Researcher: The target is an anti-sigma factor antagonist from Chlorobiales, and the site is a mostly helical surface with adjoining loops.

Target sequence: MNSRQHHAKHFSSYVLFATQNDEDFISLTLNTQVSSSRAVIEVSGELWGGEQSQPLYNEVTRLLEAGQKEVVLNISNVFFANSSGVGLLIRLHVKAEKLGAKLIIANPTPNLKKVFETMNLTQVLHIESAAA

Starting antibody Fv: VH: QVQLVQSGAEVKKPGASVKVSCKASGYTFTSYVIHWVRQAPGQGLEWMGWIGPGNGNTNYAQKFQGRVTMTRDTSISTAYMELSRLRSDDTAVYYCARALFFGKGVPLITLDYWGQGTLVTVSS VL: DIQMTQSPSSLSASVGDRVTITCRASQSILDLLNWYQQKPGKAPKLLIYALDILESGVPSRFSGSGSGTDFTLTISSLQPEDFATYYCQQNYGNNATFGQGTKVEIK

Structure prediction before any mutation:
């Protein structure tokens, strides 16, 4: 029982036993496409920060340290972010600025856009929305 | 080779004003915000405010509102901080520092380069 | 206003010791915290920004961690050049607010 493989998906009345490791089961998937002047990361799932979101931190860091001057996070399929998840986006923005690069946060859902506005982050982050 | 070079030490009497300069070099002056931070003898760091050198916009800590004026001269890449109606508890080293980020929204105050400091002594 | 409280105010340690300094924010700051090092007679120097990112040239023995309101600077093996005062600084709000500082002294 309890590999990170979804043993509970086969059944089962045992779903409750997996709740102690909720962060291990919260999905975050990334798909990166790199061109000569920019990289686009398609981000799907939830942003909880910390260990759960380390893959995003690592991927953005890898691209920035390889010299990418523009990294785009397409978050159109990110449906939730807690305070540490929002903080992660800001921290990656700061890292990009320090390295002379630009992090663009593209296509936030209406809920996330409201979160950014409520926290006064729309003046800080580089946010682009697709046309409605 | 980013440098911030400040004007020399000053001795003032209570009630006077002091104006400290901060000359920047090694980067595009108008692209980065300048912050002012002071440190009284044996004490910690106290943030005073910032100036955006491109547009001249300022934001002052509440404690200094009404006594501090921050200006700049972009032709010589120099920021200024003036503190008026000085008191003995204004005796401190005054630092200018460059912020990593410029924008209308503050947060993200990260001070990556600092001037050498200017000692201002206020005594009767 | 966001208040930052450091602990301890000072500590004595020997070369090779592991040193931890804590910093507490009066409210959530989205993990937006910087650490500065200041040696006597010198300007502060940025050490760690955005919680845990080392500034260029900072040795890997320095690390930052924490979440919410509770944050830690760790020096894994103290070196002679690390005797200094350390300041945390929140960078979430409109005002930069520093902790009161922690002086690290030689035992």

Modeller: All structures and binding effects here are model predictions, so experiments might show otherwise. Numbering runs sequentially along each chain. Initially, binder side chains rest on target Ile90, Val94 and Val124, while acidic ones pair with target Arg91 and Lys98. Each step modifies the incumbent, the best design so far.

Researcher: What comes of heavy-chain p.Leu108Ile and p.Asp112Pro with light-chain p.Tyr49Met?

Modeller: Computed binding stays about level, so the incumbent remains. In CDR-H3, Ile108 loses target Val94 and Pro112 loses the salt bridge to target Lys98, which framework Met49 also leaves. Light-chain Ile53 picks up both target residues, perhaps compensating.

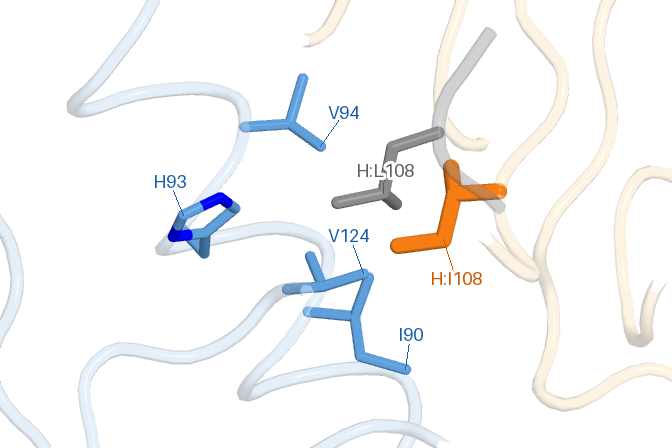
Heavy-chain p.Leu108Ile, old side chain gray and new orange, with target Ile90, His93, Val94 and Val124 in blue. Here and below, any dashes link polar atoms that lie close in one sampled model; some don't hold up in repeat predictions, and the text doesn't count them.

Researcher: And heavy-chain p.Pro107Gly, in CDR-H3?

Modeller: It is predicted to be neutral and is not kept. Neither residue touches the target steadily.

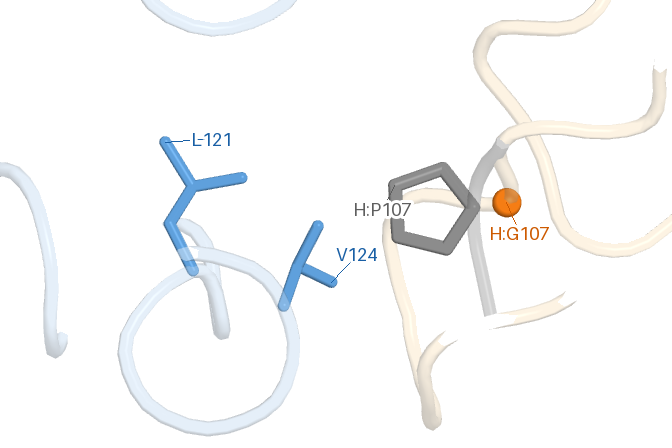
Heavy-chain p.Pro107Gly with target Leu121 and Val124.

Researcher: What about light-chain p.Leu51Glu, in CDR-L2?

Modeller: It is computed to be strongly unfavorable. Leucine lies against target Arg91, while the variant has no reliable placement. Despite its charge, the arginine may need a nonpolar neighbor here.

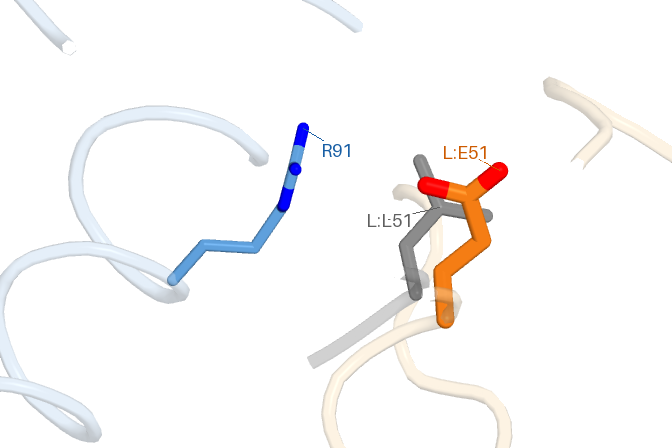
Light-chain p.Leu51Glu with target Arg91.

Researcher: How about heavy-chain p.Leu100Asn with light-chain p.Leu30Asn and p.Leu32Phe?

Modeller: Computed binding goes down sharply, and the binding mode becomes uncertain. In the incumbent, Leu100 meets target Glu97 and Lys98, while in CDR-L1, Leu30 meets target Ser83 and Met119 and Leu32 meets Ile90. Polar amides or the larger ring could spoil that fit.

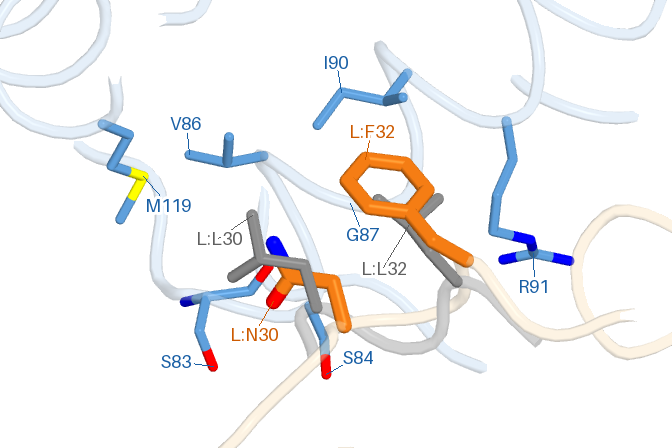
Light-chain p.Leu32Phe and p.Leu30Asn overlaid on the earlier pose, with target Ser83, Ile90 and Met119.

Researcher: And heavy-chain p.Leu108Ser with light-chain p.Leu30Pro and p.Leu32Trp?

Modeller: This step is expected to hurt greatly. Leucines covering target Ile90, Val94, Met119 and Val124 give way to a small polar group, a backbone constraint and a bulky ring. No dependable complex emerges, and the effects cannot be separated.

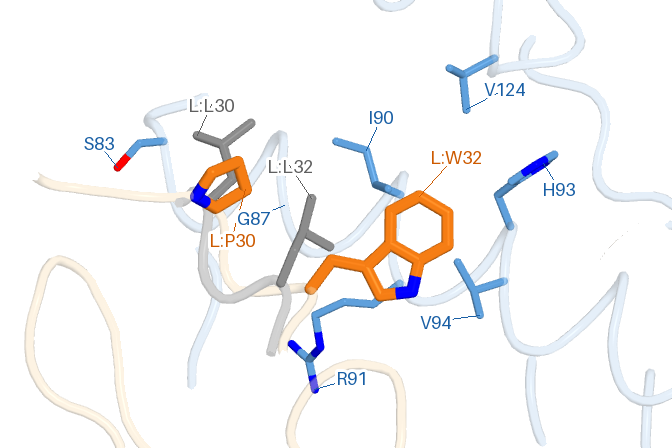
Light-chain p.Leu30Pro and p.Leu32Trp overlaid on the earlier pose, with target Ser83, Ile90 and Arg91.

Researcher: What of heavy-chain p.Leu108Pro with light-chain p.Leu32Asn and p.Leu51Asp?

Modeller: They are predicted to destabilize the complex severely, leaving its geometry unresolved. Losing leucine cover over target Ile90 and Arg91 is a plausible cause. The starting design is still the incumbent.

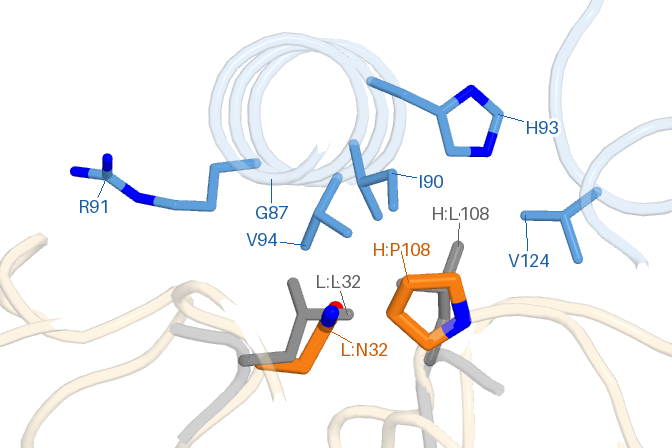
Heavy-chain p.Leu108Pro and light-chain p.Leu32Asn overlaid on the earlier pose, with target Ile90, Arg91 and Val94.

Researcher: What about light-chain p.Tyr92Glu, in CDR-L3?

Modeller: Computed binding goes up, making this the incumbent. Neither side chain has a steady target contact, so the effect seems indirect. Heavy-chain Pro107 gains target Leu121 and light-chain Leu30 gains target Val86 and Gly87, while some packing on target Lys98 and Val124 disappears. These shifts do not clearly explain the gain.

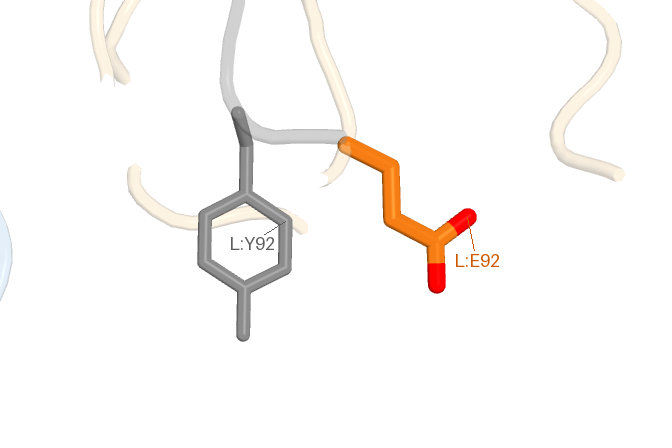
Light-chain p.Tyr92Glu, the old binder overlaid on the new pose, with no target residue close enough to draw.

Researcher: And light-chain p.Leu32Met, in CDR-L1?

Modeller: It is expected to hurt badly. Leucine sits against target Ile90 and Arg91, and with methionine the binder cannot be placed reliably. Both are hydrophobic, suggesting that leucine's branched shape matters.

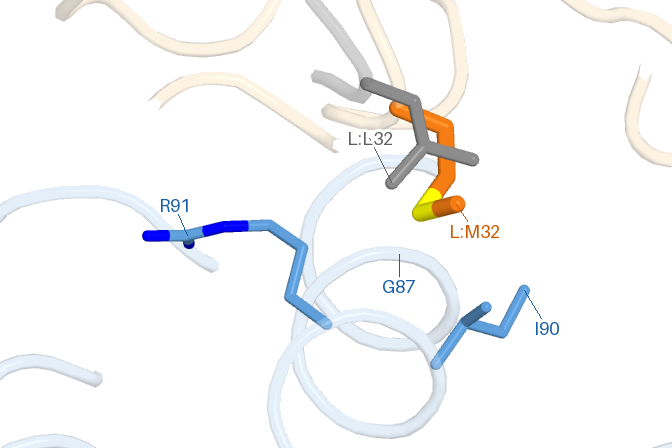
Light-chain p.Leu32Met with target Gly87, Ile90 and Arg91.

Researcher: How does heavy-chain p.Pro107Trp fare?

Modeller: The substitution is computed to be unfavorable. Tryptophan keeps target Leu121 and hydrogen bonds to the backbone of target Met119, but loses proline's contact with Ile90. Its bulk may suit this loop poorly.

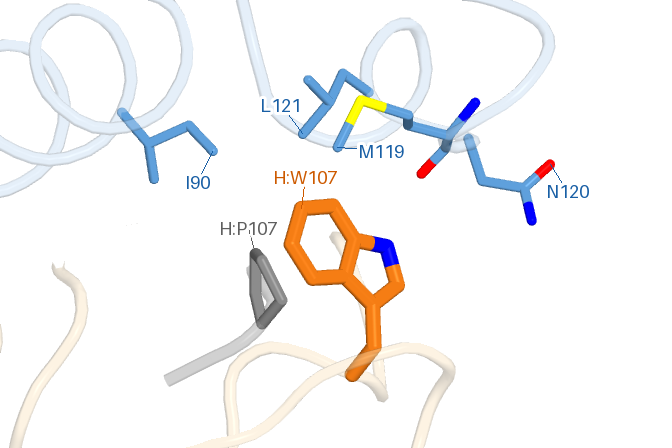
Heavy-chain p.Pro107Trp with target Ile90, Met119 and Leu121.

Researcher: And light-chain p.Leu51Val?

Modeller: Computed binding goes down steeply. Valine still touches target Arg91, and light-chain Asp31 gains a salt bridge to it. However, light-chain Leu32 loses that arginine and heavy-chain Pro107 loses target Leu121, so the shorter side chain may shift how the binder sits.

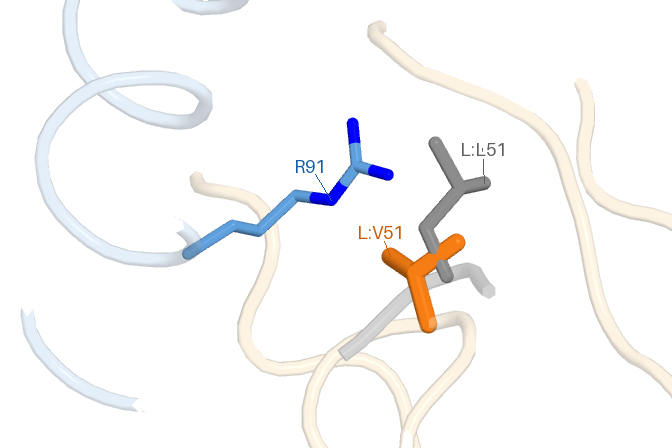
Light-chain p.Leu51Val with target Arg91.

Researcher: What comes of heavy-chain p.Leu108Phe with light-chain p.Leu30Glu and p.Leu54Phe?

Modeller: Together they are predicted to destabilize the complex greatly, with no trustworthy arrangement. In the incumbent, Leu108 grazes target Val94, Leu54's backbone hydrogen bonds to target Lys98, and Leu30 covers target Ser83, Val86, Gly87 and Met119. Burying a charge on that last patch could be costly, though the rings may contribute.

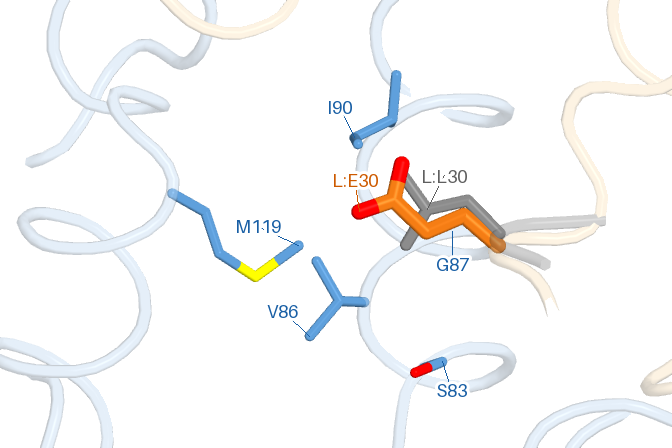
Light-chain p.Leu30Glu with target Ser83, Val86, Gly87 and Met119.

Researcher: How about heavy-chain p.Pro107Gly with light-chain p.Asp52Glu and p.Ile53Phe?

Modeller: This step is expected to help, and all three carry forward. In CDR-L2, the longer Glu52 keeps the salt bridge to target Arg91 and the hydrogen bond to target Tyr57, and now also leans on that tyrosine. Phe53 extends isoleucine's contacts with target Lys95 and Lys98 to Arg91 and Val94, plausibly because a broad ring suits their hydrocarbon portions. Gly107 gives up proline's contacts. No single substitution can take the credit.

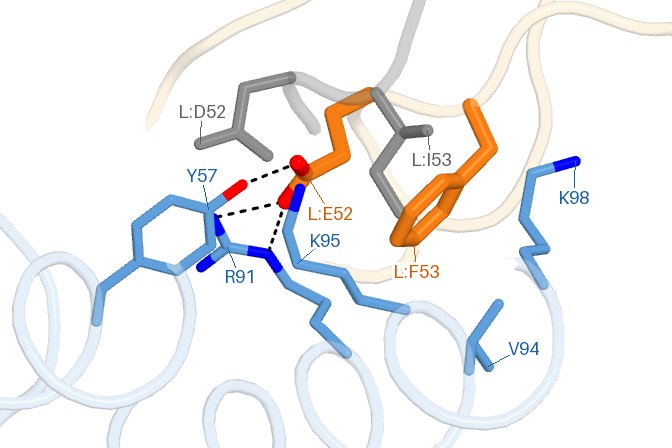
Light-chain p.Ile53Phe and p.Asp52Glu with target Tyr57, Arg91, Val94, Lys95 and Lys98.

Researcher: And light-chain p.Ile29Pro, p.Glu52Ser and p.Phe53Leu?

Modeller: The set is computed to be highly unfavorable, with no credible docking. Serine cannot form the salt bridge to target Arg91, leucine offers less surface than phenylalanine, and proline may distort CDR-L1 near target Ser83 and Ser84. Any could be responsible.

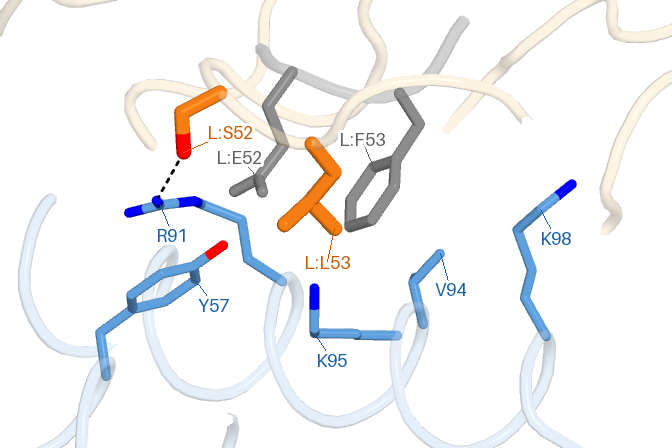
Light-chain p.Phe53Leu and p.Glu52Ser with target Tyr57, Arg91 and Val94.

Researcher: What of heavy-chain p.Gly52Asn, p.Lys104Arg and p.Gly105Tyr?

Modeller: Computed binding is essentially unchanged, and the incumbent stays. In CDR-H3, Tyr105 meets target Asn120, which glycine only brushes, and hydrogen bonds to target Gln123. Arg104 loses lysine's contact with Gln123, perhaps offsetting this. Position 52, in CDR-H2, has no steady contact either way.

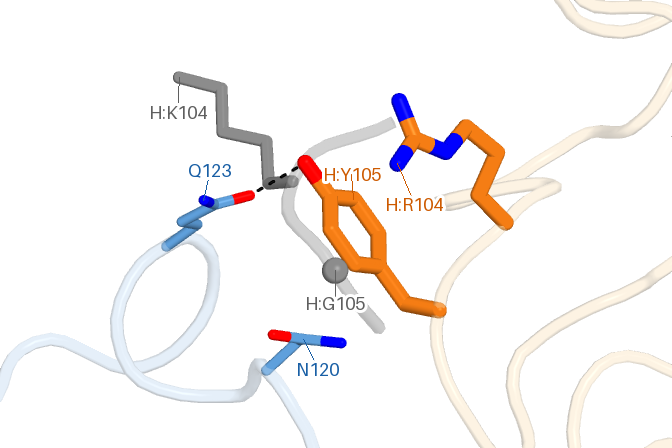
Heavy-chain p.Lys104Arg and p.Gly105Tyr, the old binder overlaid on the new pose, with target Asn120 and Gln123.

Researcher: And light-chain p.Ile29Trp, p.Tyr49Gln and p.Leu51Thr?

Modeller: These are predicted to destabilize the complex. Gln49 loses tyrosine's hydrogen bond to target Lys98, Thr51 leaves target Arg91, and Trp29 only skims target Ser83. Light-chain Ser67 also loses hydrogen bonds to target Gly50 and Ser84. Those losses probably outweigh a new backbone hydrogen bond from light-chain Leu30 to target Ser83.

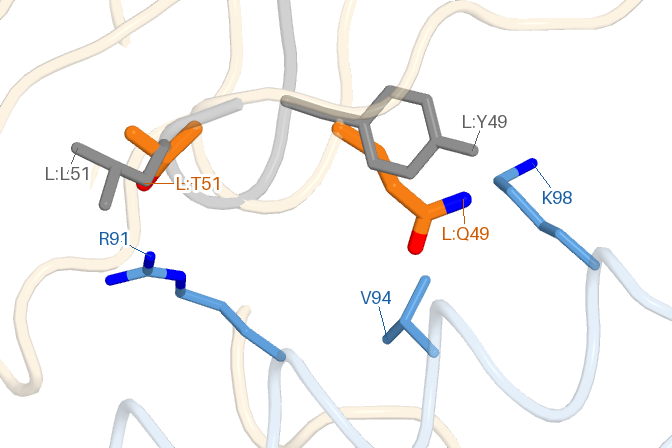
Light-chain p.Tyr49Gln and p.Leu51Thr with target Arg91, Val94 and Lys98.

Researcher: How about heavy-chain p.Lys104Arg, p.Gly105Phe and p.Val106Thr?

Modeller: Computed binding goes up greatly, giving a new incumbent. Where glycine has no side chain, Phe105 reaches target Ile90, Asn120, Leu121 and Val124. Arg104 meets target Asn120 and hydrogen bonds through its backbone to target Gln123, while Thr106 drops valine's contact with Asn120. Burying the ring on a nonpolar patch that the earlier tyrosine misses is a likely reason, but the accompanying substitutions differ too.

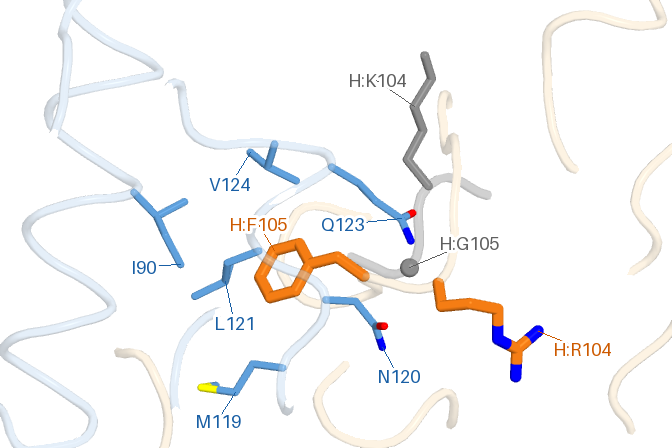
Heavy-chain p.Gly105Phe and p.Lys104Arg with target Ile90, Asn120, Leu121, Gln123 and Val124.

Researcher: And heavy-chain p.Phe102Asn?

Modeller: It is expected to hurt severely and is not kept. Phenylalanine only grazes target Gln123, and asparagine makes no steady contact. Yet heavy-chain Arg104 loses target Asn120 and Gln123, and heavy-chain Leu108 loses target Ile90, suggesting that the ring supports the shape of CDR-H3.

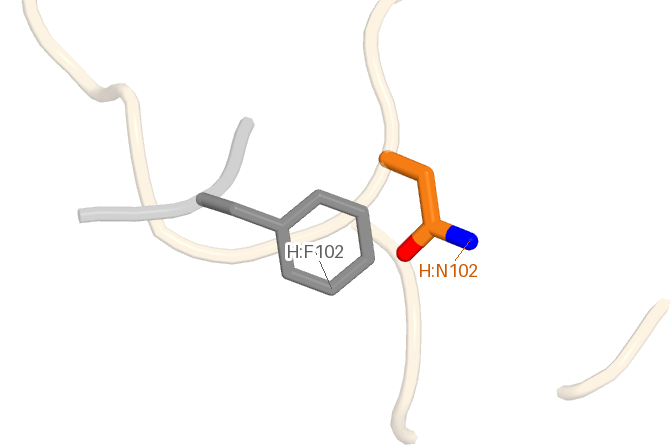
Heavy-chain p.Phe102Asn, the old binder overlaid on the new pose, with no target residue close enough to draw.

Researcher: Which design comes out best?

Modeller: It carries light-chain p.Asp52Glu, p.Ile53Phe and p.Tyr92Glu with heavy-chain p.Lys104Arg, p.Gly105Phe, p.Val106Thr and p.Pro107Gly. Its computed binding is far above the start, with a confidently predicted interface.

Final sequence: VH: QVQLVQSGAEVKKPGASVKVSCKASGYTFTSYVIHWVRQAPGQGLEWMGWIGPGNGNTNYAQKFQGRVTMTRDTSISTAYMELSRLRSDDTAVYYCARALFFGRFTGLITLDYWGQGTLVTVSS VL: DIQMTQSPSSLSASVGDRVTITCRASQSILDLLNWYQQKPGKAPKLLIYALEFLESGVPSRFSGSGSGTDFTLTISSLQPEDFATYYCQQNEGNNATFGQGTKVEIK

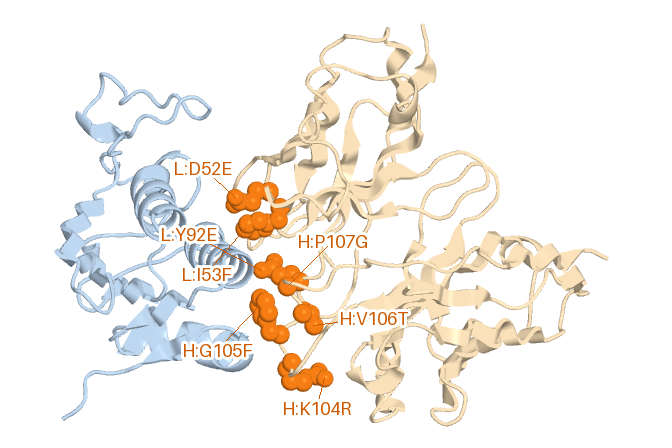
The final complex, target pale blue and binder pale orange, with side chains that differ from the start as orange spheres.

Researcher: What does this target want from a binder?

Modeller: The predictions favor well-fitted nonpolar cover around target Ile90, from heavy-chain Phe105 and Leu108 and light-chain Leu30 and Leu32. Along the target helix from Arg91 to Lys98, they favor light-chain leucine at 51, an acid at 52, an aromatic ring at 53 and a hydrogen-bonding tyrosine at 49. Light-chain Asp31, Ser67 and Gly68 add hydrogen bonds to target Ser84.

They also favor heavy-chain Phe102 and light-chain Glu92 despite little direct contact. They disfavor tryptophan at heavy-chain 107, polar replacements for the interface leucines, and even conservative swaps at light-chain 32 and 51.